Engineer: The target is a domain or whole chain from Pseudomonadota, annotated "Transposase and inactivated derivatives": MYFFTLVAFERRNIFCKPDFLSAFKTSIQEVRKQYPFKIIAWVQLPDHLHCILNFEQENHDFSKIWSIIKRKTTKLCPQYHLRDDDLSLSKVLRNEKGIFQRRFYEHLIRNEQDLYNHLNYMHFNPVKHNLVEKTKDWQYSTFHRYVKNGFYDENWGENMDLPHIEDWE

The starting design is a 79-residue minibinder: MRLRDYNLDDEGSPAVIIGPVAFRGLKESHPEFVRETAGVDEDDSQAVARAAADFLERNDLDMLDVFADFMASQGDDDI

Predicted complex (target, then binder):
Amino acid sequence: MYFFTLVAFERRNIFCKPDFLSAFKTSIQEVRKQYPFKIIAWVQLPDHLHCILNFEQENHDFSKIWSIIKRKTTKLCPQYHLRDDDLSLSKVLRNEKGIFQRRFYEHLIRNEQDLYNHLNYMHFNPVKHNLVEKTKDWQYSTFHRYVKNGFYDENWGENMDLPHIEDWE
Amino acid sequence: MRLRDYNLDDEGSPAVIIGPVAFRGLKESHPEFVRETAGVDEDDSQAVARAAADFLERNDLDMLDVFADFMASQGDDDI
């Protein structure tokens, strides 16, 4: 079970645009048919995302899976491609279009405390970034699934703050 | 190490917070667990977490795996 952070190239605010979301969901669904994984938690923000995924095989190559998802999404989103003039020569030669950062953060979830800390961090993140005042008001989040299943009270995250963790962002 | 020292005496501990979800996951996947726990007060988070942790230990199961399987089974409609 792994926690991931993916970041938009130059932190562009494209990840919550309806056409990007549609392309991204389609790409994930297609890739999951070939490389099955479970989605435990997900929070989509305008310039980055957090998710917790479970792979059925301990040695599964998630770098390959993300690379395929990124390529499929990029192909479906020509409207967000940066021009060659706005990209480094190395990126132009690699056919990169300025949608995703190449690197991502990954963390193996080790225990119940570690899972709880990462769930809280990601579900509170829209409030931490001042996108909404209440965690329940962010629609692009598994927070609502967790409330429905009794993990959180619906008012969880009100009158609290969580530390900024630079490496998780 | 397969054995975990769960702090089940503290209602704020991660094992007591995650345990009720693991308990529901076990009820869906293990009919014998439903029979063993028929007398457990499901509104008592510590009692529910103890019942889940005890069953997991006896059956060599992991609370995180049961939690993950249950939460994934709730569907991807929110993604």

Where do they meet?

Analyst: The binder's first and fourth helices lie against the target's Glu112, Leu115, Tyr116, Leu119, Tyr146 and Phe151. The fourth helix and acidic tail continue toward the target's Lys38, Arg32, Arg145 and Trp42. Every structure and outcome here is computed, and none is measured. Each trial is compared with the parent, the best design so far.

Engineer: Trial 1 is I18L. In the binder's first helix, Ile18 packs against the target's Glu112, Leu115 and Phe151. What happens?

Analyst: Predicted affinity increases, and this becomes the parent. Leu18 keeps Glu112 and Phe151 and exchanges Leu115 for Tyr116. Leucine branches farther from the backbone, which may suit both the helix and this surface.

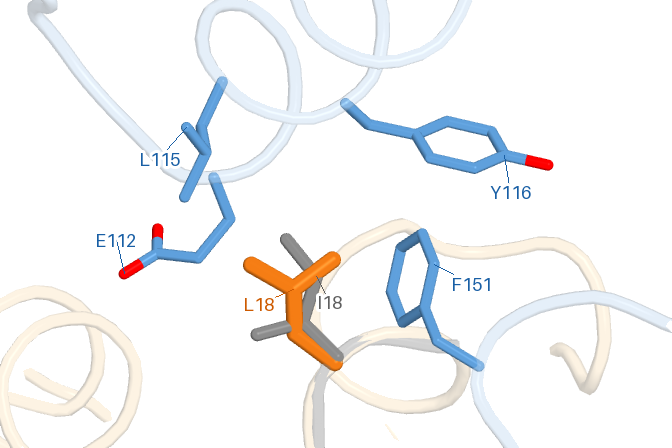
I18L beside target Glu112, Leu115, Tyr116 and Phe151, with the old side chain gray, the new one orange and target residues blue. Each close-up shows one of several predicted models, with close polar atoms joined by dashes; the text follows the consensus of the predictions, so the two can differ.

Engineer: Trial 2 combines G12D, A68G and I79F. Gly12 has no steady partner, Ala68 in the fourth helix touches target Ile40, and terminal Ile79 rests on target Trp42.

Analyst: The set is predicted to be beneficial, and all three carry forward. Phe79 lies against Trp42 and Lys25, with a backbone hydrogen bond to the latter. Gly68 only grazes the target, and Asp12 stays free. The aromatic ring may cover more surface, but no edit can be credited alone.

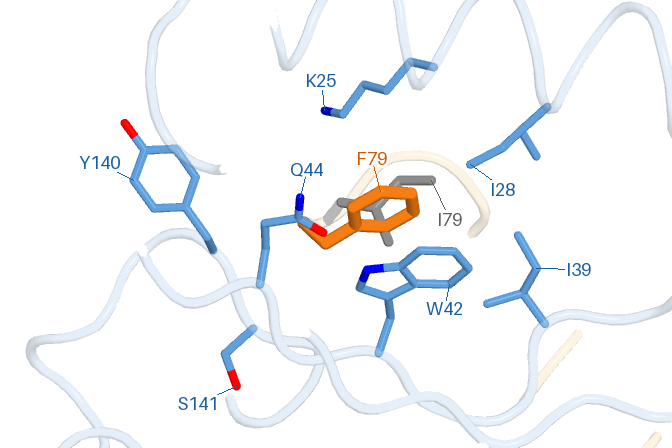
I79F with target Lys25, Ile28 and Trp42.

Engineer: Trial 3 has I17V, D69Y and D76F. Ile17 contacts target Tyr116 and Phe151, while Asp69 and Asp76 form salt bridges with target Lys38 and Arg32, respectively.

Analyst: This is expected to be a much weaker binder. Val17 keeps only Tyr116, Tyr69 finds no steady partner, and Phe76 settles against target Ile39 and Arg145. Removing both salt bridges from this positively charged patch is a plausible cause.

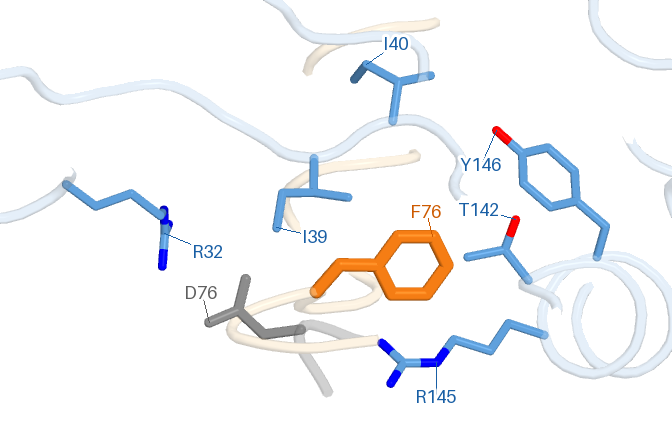
D76F with target Arg32, Ile39 and Arg145.

Engineer: What about trial 4, with M1R, I17K and V34A? The binder's Met1 brushes target Asn111 and Glu112, Ile17 sits on Tyr116 and Phe151, and Val34, in the second helix, has no lasting contact.

Analyst: Together they are predicted to be neutral, so the parent stays. Arg1 pairs with Glu112, but binder Leu3 and Tyr6 lose interactions with that glutamate. Lys17 retains Tyr116, probably through its hydrocarbon stem, and Ala34 remains uninvolved.

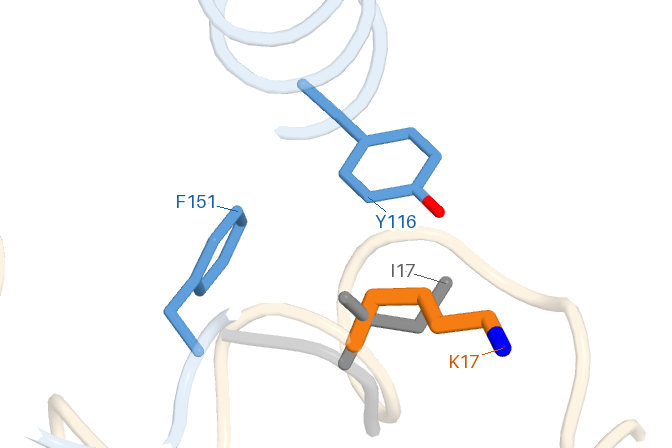
I17K with target Tyr116 and Phe151.

Engineer: Trial 5 changes the fourth helix with L64N, D69Q and F70T. Leu64 packs against target Asn111, Glu112 and Leu115, Asp69 pairs with Lys38, and Phe70 touches Asn149.

Analyst: Predicted affinity decreases sharply. The variant has no reliable placement, so its contacts are unknown. Losing two hydrophobic side chains and a charge together could explain that.

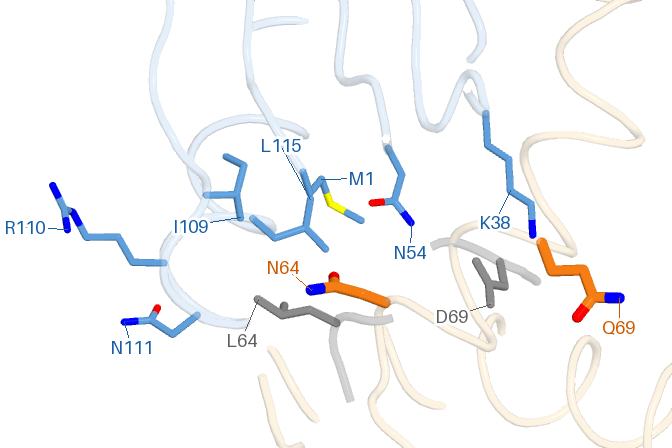
L64N and D69Q with target Lys38, Asn111 and Leu115.

Engineer: Trial 6 is A72M alone. In the same helix, Ala72 lies against target Lys38.

Analyst: It is predicted to be strongly deleterious. Met72 still touches Lys38, but binder Asp69 stops packing there and binder Asp78 leaves target Thr142. Those changes look modest for such a loss; perhaps the longer side chain crowds a close fit.

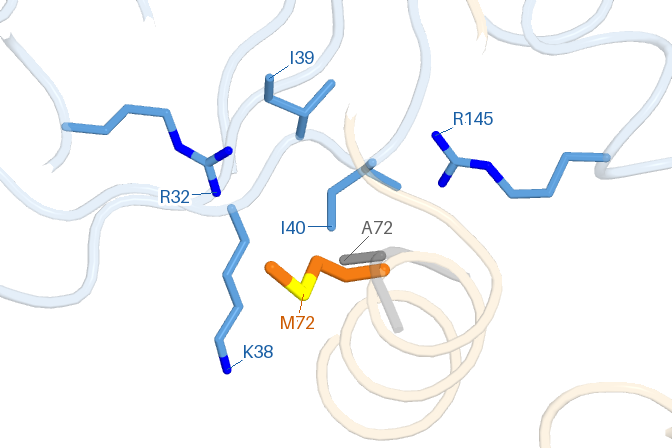
A72M with target Arg32, Lys38 and Ile40.

Engineer: Trial 7 brings I17K, R24L and H30Y. Ile17 contacts target Tyr116 and Phe151, Arg24 hydrogen-bonds to the backbone of target Asn149, and the loop residue His30 has no steady partner.

Analyst: Predicted affinity is essentially unchanged. Lys17 again keeps Tyr116, Leu24 hardly reaches Asn149, and Tyr30 stays off the interface. Arg24's hydrogen bond seems dispensable, at least in this combination.

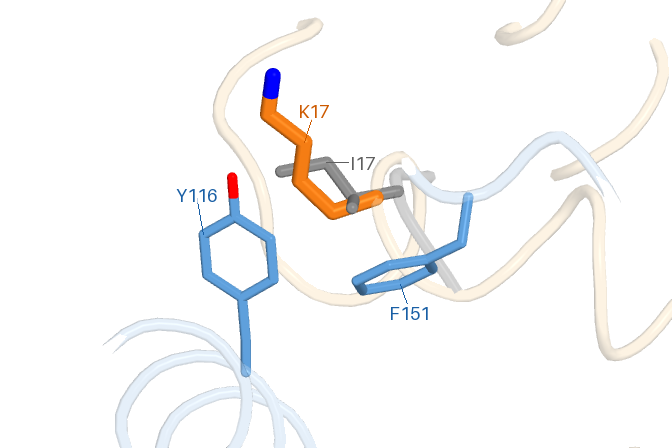
I17K with target Tyr116 and Phe151.

Engineer: Trial 8 is V34A, F67H and D77N. Val34 makes no steady contact, and Asp77 grazes target Lys25. Phe67, in the fourth helix, nestles among target Leu115, Leu119, Tyr146 and Phe151.

Analyst: A weaker binder is expected. His67 hydrogen-bonds to Tyr146 and keeps Leu115 and Phe151, but loses Leu119. Neither Ala34 nor Asn77 engages the target. A smaller, polar ring probably suits this hydrophobic pocket less well, though the edit isn't isolated.

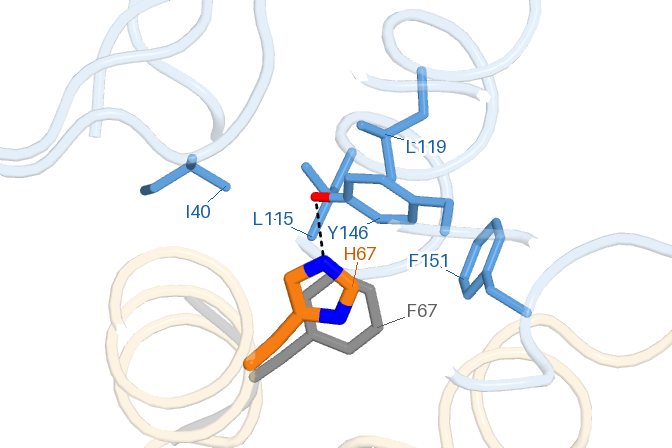
F67H with target Leu115, Leu119, Tyr146 and Phe151.

Engineer: Trial 9 is L18I. In the current parent, Leu18 touches target Glu112 and Phe151.

Analyst: The reversal is predicted to be deleterious. Ile18 contacts Leu115 in place of Phe151, and binder Leu3 leaves Glu112. This agrees with trial 1 and suggests that shape matters here, since the two residues are equal in size.

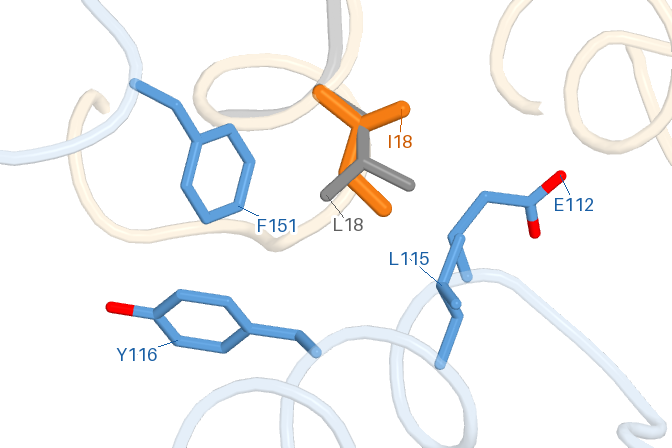
L18I with target Glu112, Leu115, Tyr116 and Phe151.

Engineer: Trial 10 takes M1R by itself. The binder's Met1 only skims target Asn111 and Glu112.

Analyst: The edit is predicted to be neutral. Arg1 makes a salt bridge to Glu112, while binder Leu3 loses its packing and Tyr6 its hydrogen bond there. The new interaction may simply replace the old ones.

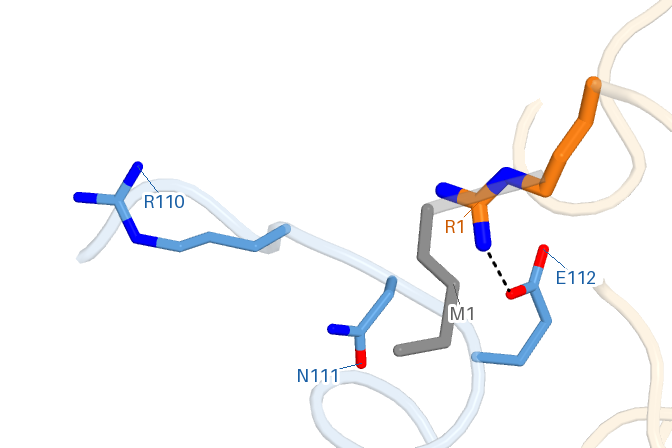
M1R with target Arg110, Asn111 and Glu112, the old binder laid onto the new pose.

Engineer: Trial 11 has L3F, F67L and D77N. Leu3, in the opening loop, touches target Glu112, Phe67 occupies the pocket lined by Leu115, Leu119, Tyr146 and Phe151, and Asp77 brushes Lys25.

Analyst: There is a large decrease in predicted affinity. Leu67 makes only glancing contact with Leu115, and Phe3 has no steady partner, although Asn77 hydrogen-bonds to target Gln29. An underfilled pocket is the likeliest cause: hydrophobicity without the ring's reach may not suffice.

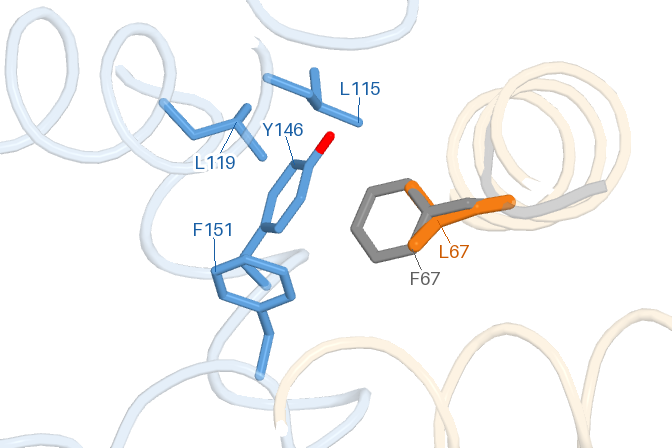
F67L with target Leu115, Leu119, Tyr146 and Phe151.

Engineer: And trial 12, F70W? Phe70 rests on target Asn149.

Analyst: Predicted affinity holds about level, and the edit isn't kept. Trp70 hydrogen-bonds to Asn149, apparently an even exchange for the phenylalanine's packing.

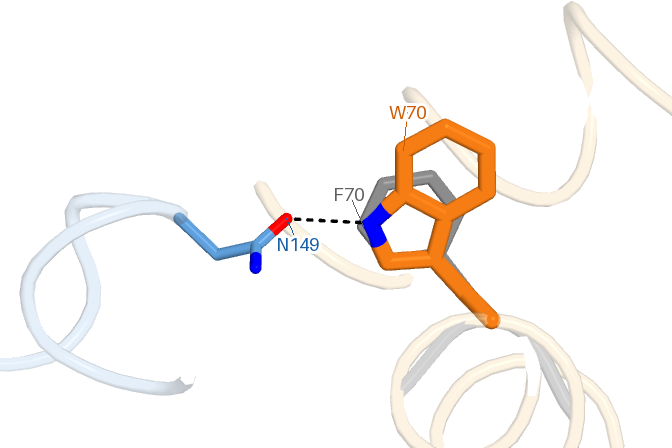
F70W with target Asn149.

Engineer: Trial 13 combines I17V, L18I and D77E. Ile17 touches target Tyr116 and Phe151, Leu18 touches Glu112 and Phe151, and Asp77 lies just within reach of Lys25.

Analyst: This one is expected to be a weaker binder. Val17 and Ile18 keep those partners, and Glu77 has none, so the contacts explain little. L18I is predicted to be deleterious alone and may account for the loss.

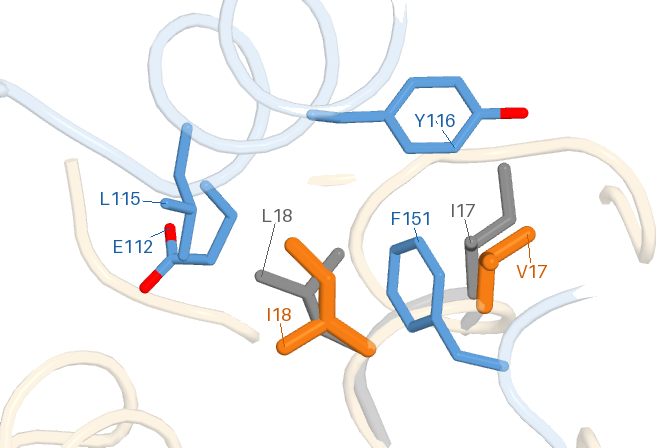
L18I and I17V with target Glu112, Leu115, Tyr116 and Phe151.

Engineer: Trial 14 is Y6F, R24W and M71L. Tyr6 hydrogen-bonds to target Glu112, and Arg24 to Asn149. Met71, in the fourth helix, packs against target Arg145, Tyr146 and Asn149, and its backbone bonds to Arg145.

Analyst: The combination is predicted to be highly deleterious, with no trustworthy pose to inspect. The hydrogen bonds from Tyr6 and Arg24 each disappear in neutral trials, so suspicion falls on branching at 71 or bulk at 24, without separating them.

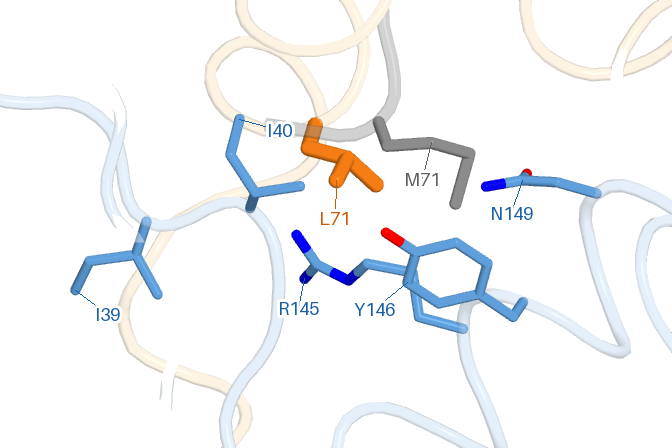
M71L with target Ile40, Arg145, Tyr146 and Asn149.

Engineer: Trial 15 has P14K, L64V and D76T. Pro14, in the first helix, touches target Glu112 and Gln113, Leu64 sits against Asn111, Glu112 and Leu115, and Asp76 pairs with Arg32.

Analyst: Predicted affinity decreases steeply. Val64 keeps its partners and adds the target's Met1, but Lys14 barely reaches its neighbors and Thr76 loses the salt bridge. Binder Gly75 also loses its backbone bond to target Arg145. The interface seems to loosen at both ends.

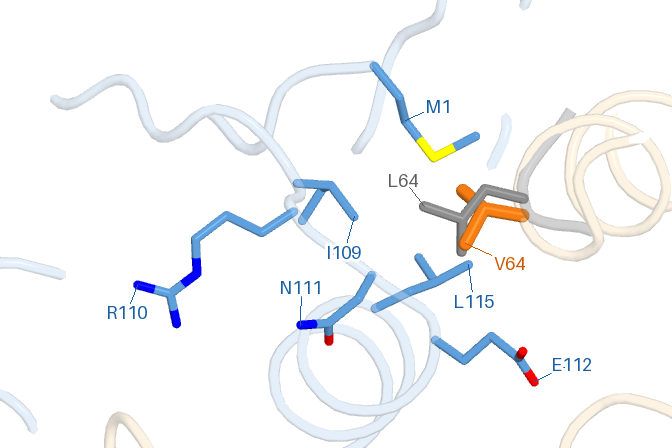
L64V with target Met1, Asn111, Glu112 and Leu115.

Engineer: Trial 16 is L64S alone, at the leucine contacting target Asn111, Glu112 and Leu115.

Analyst: Expect a far weaker binder, for which the prediction settles on no dependable pose. A small polar side chain presumably leaves Leu115 and its surroundings uncovered. That could also explain trial 5, which puts asparagine here.

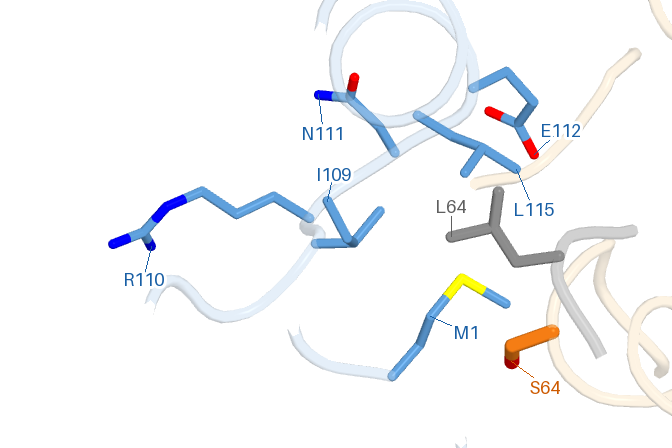
L64S with target Asn111, Glu112 and Leu115, the variant laid onto the earlier design's pose.

Engineer: Trial 17 brings I17M, F70S and M71I. Ile17 contacts target Tyr116 and Phe151, Phe70 contacts Asn149, and Met71 lies along Arg145, Tyr146 and Asn149.

Analyst: These are predicted to be very deleterious. Met17 keeps only Tyr116, and Ser70 loses contact. Ile71 preserves the backbone bond, but its packing shifts from Arg145 to target Ile40. Losing the ring at 70, the flexible chain at 71, or both may be responsible.

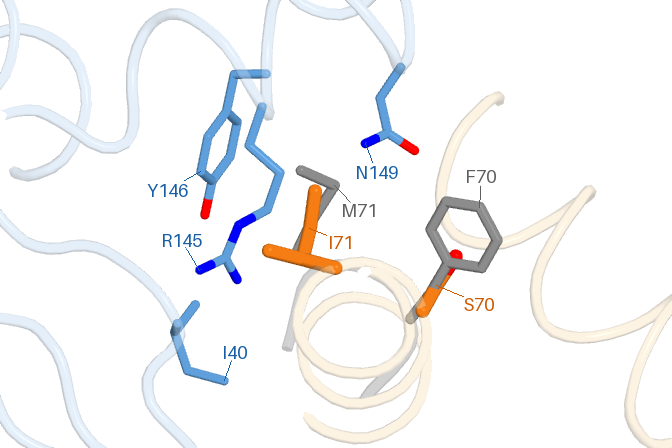
M71I and F70S with target Ile40, Arg145, Tyr146 and Asn149.

Engineer: Trial 18 is G68F, D69W and D78R. Gly68 grazes the target's Met1 and Ile40, Asp69 pairs with Lys38, and Asp78 touches Thr142 and forms a salt bridge with Arg145.

Analyst: Predicted affinity decreases greatly, and no credible placement emerges. Two large rings may crowd the helix face, while Arg78 would bring a positive charge toward Arg145.

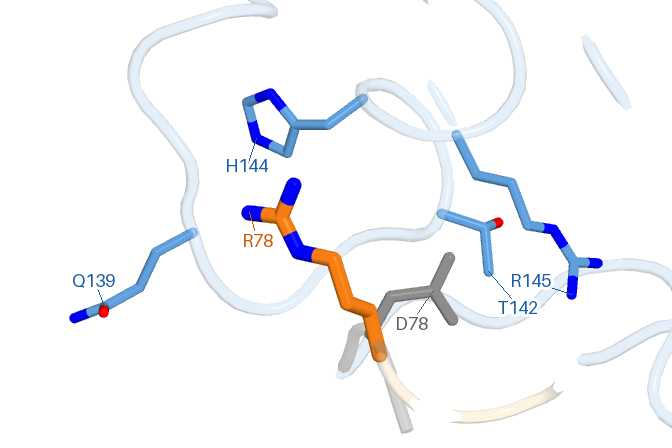
D78R with target Gln139, Thr142, His144 and Arg145.

Engineer: Which design comes out best?

Analyst: The parent from trial 2, carrying G12D, I18L, A68G and I79F. It has a confidently modelled interface and is expected to be a stronger binder than the start: MRLRDYNLDDEDSPAVILGPVAFRGLKESHPEFVRETAGVDEDDSQAVARAAADFLERNDLDMLDVFGDFMASQGDDDF

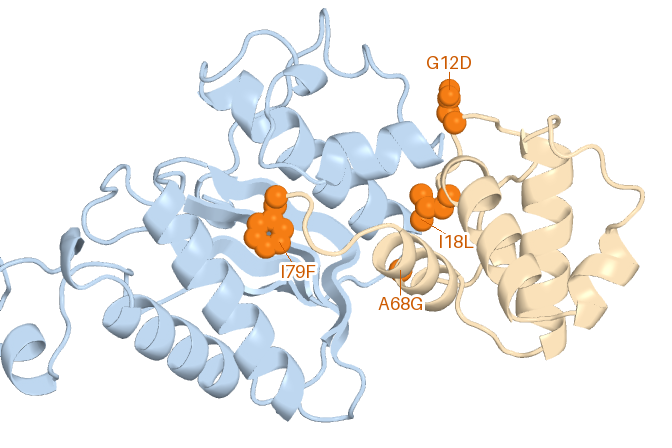
The final complex, with the target pale blue, the binder pale orange and side chains that differ from the start as orange spheres.

Engineer: What does this target want from a binder?

Analyst: The predictions favor hydrophobic cover around the target's Leu115 and Phe151, with leucine at binder positions 18 and 64 and a small residue at 72 beside target Lys38. Single edits support those choices.

Combined edits suggest phenylalanine at 67 for the pocket, methionine at 71, a ring at 70, and aspartates at 69, 76 and 78 facing the target's Lys38, Arg32 and Arg145. Phenylalanine at 79 and glycine at 68 belong to the best design, though their separate contributions are unknown. Positions 1 and 17 look more tolerant.

The predictions argue against a small polar residue at 64, isoleucine at 18, bulk at 72 and, less directly, shrinking the ring at 67 or removing those aspartates. An added salt bridge or hydrogen bond at position 1 or 70 brings no predicted gain.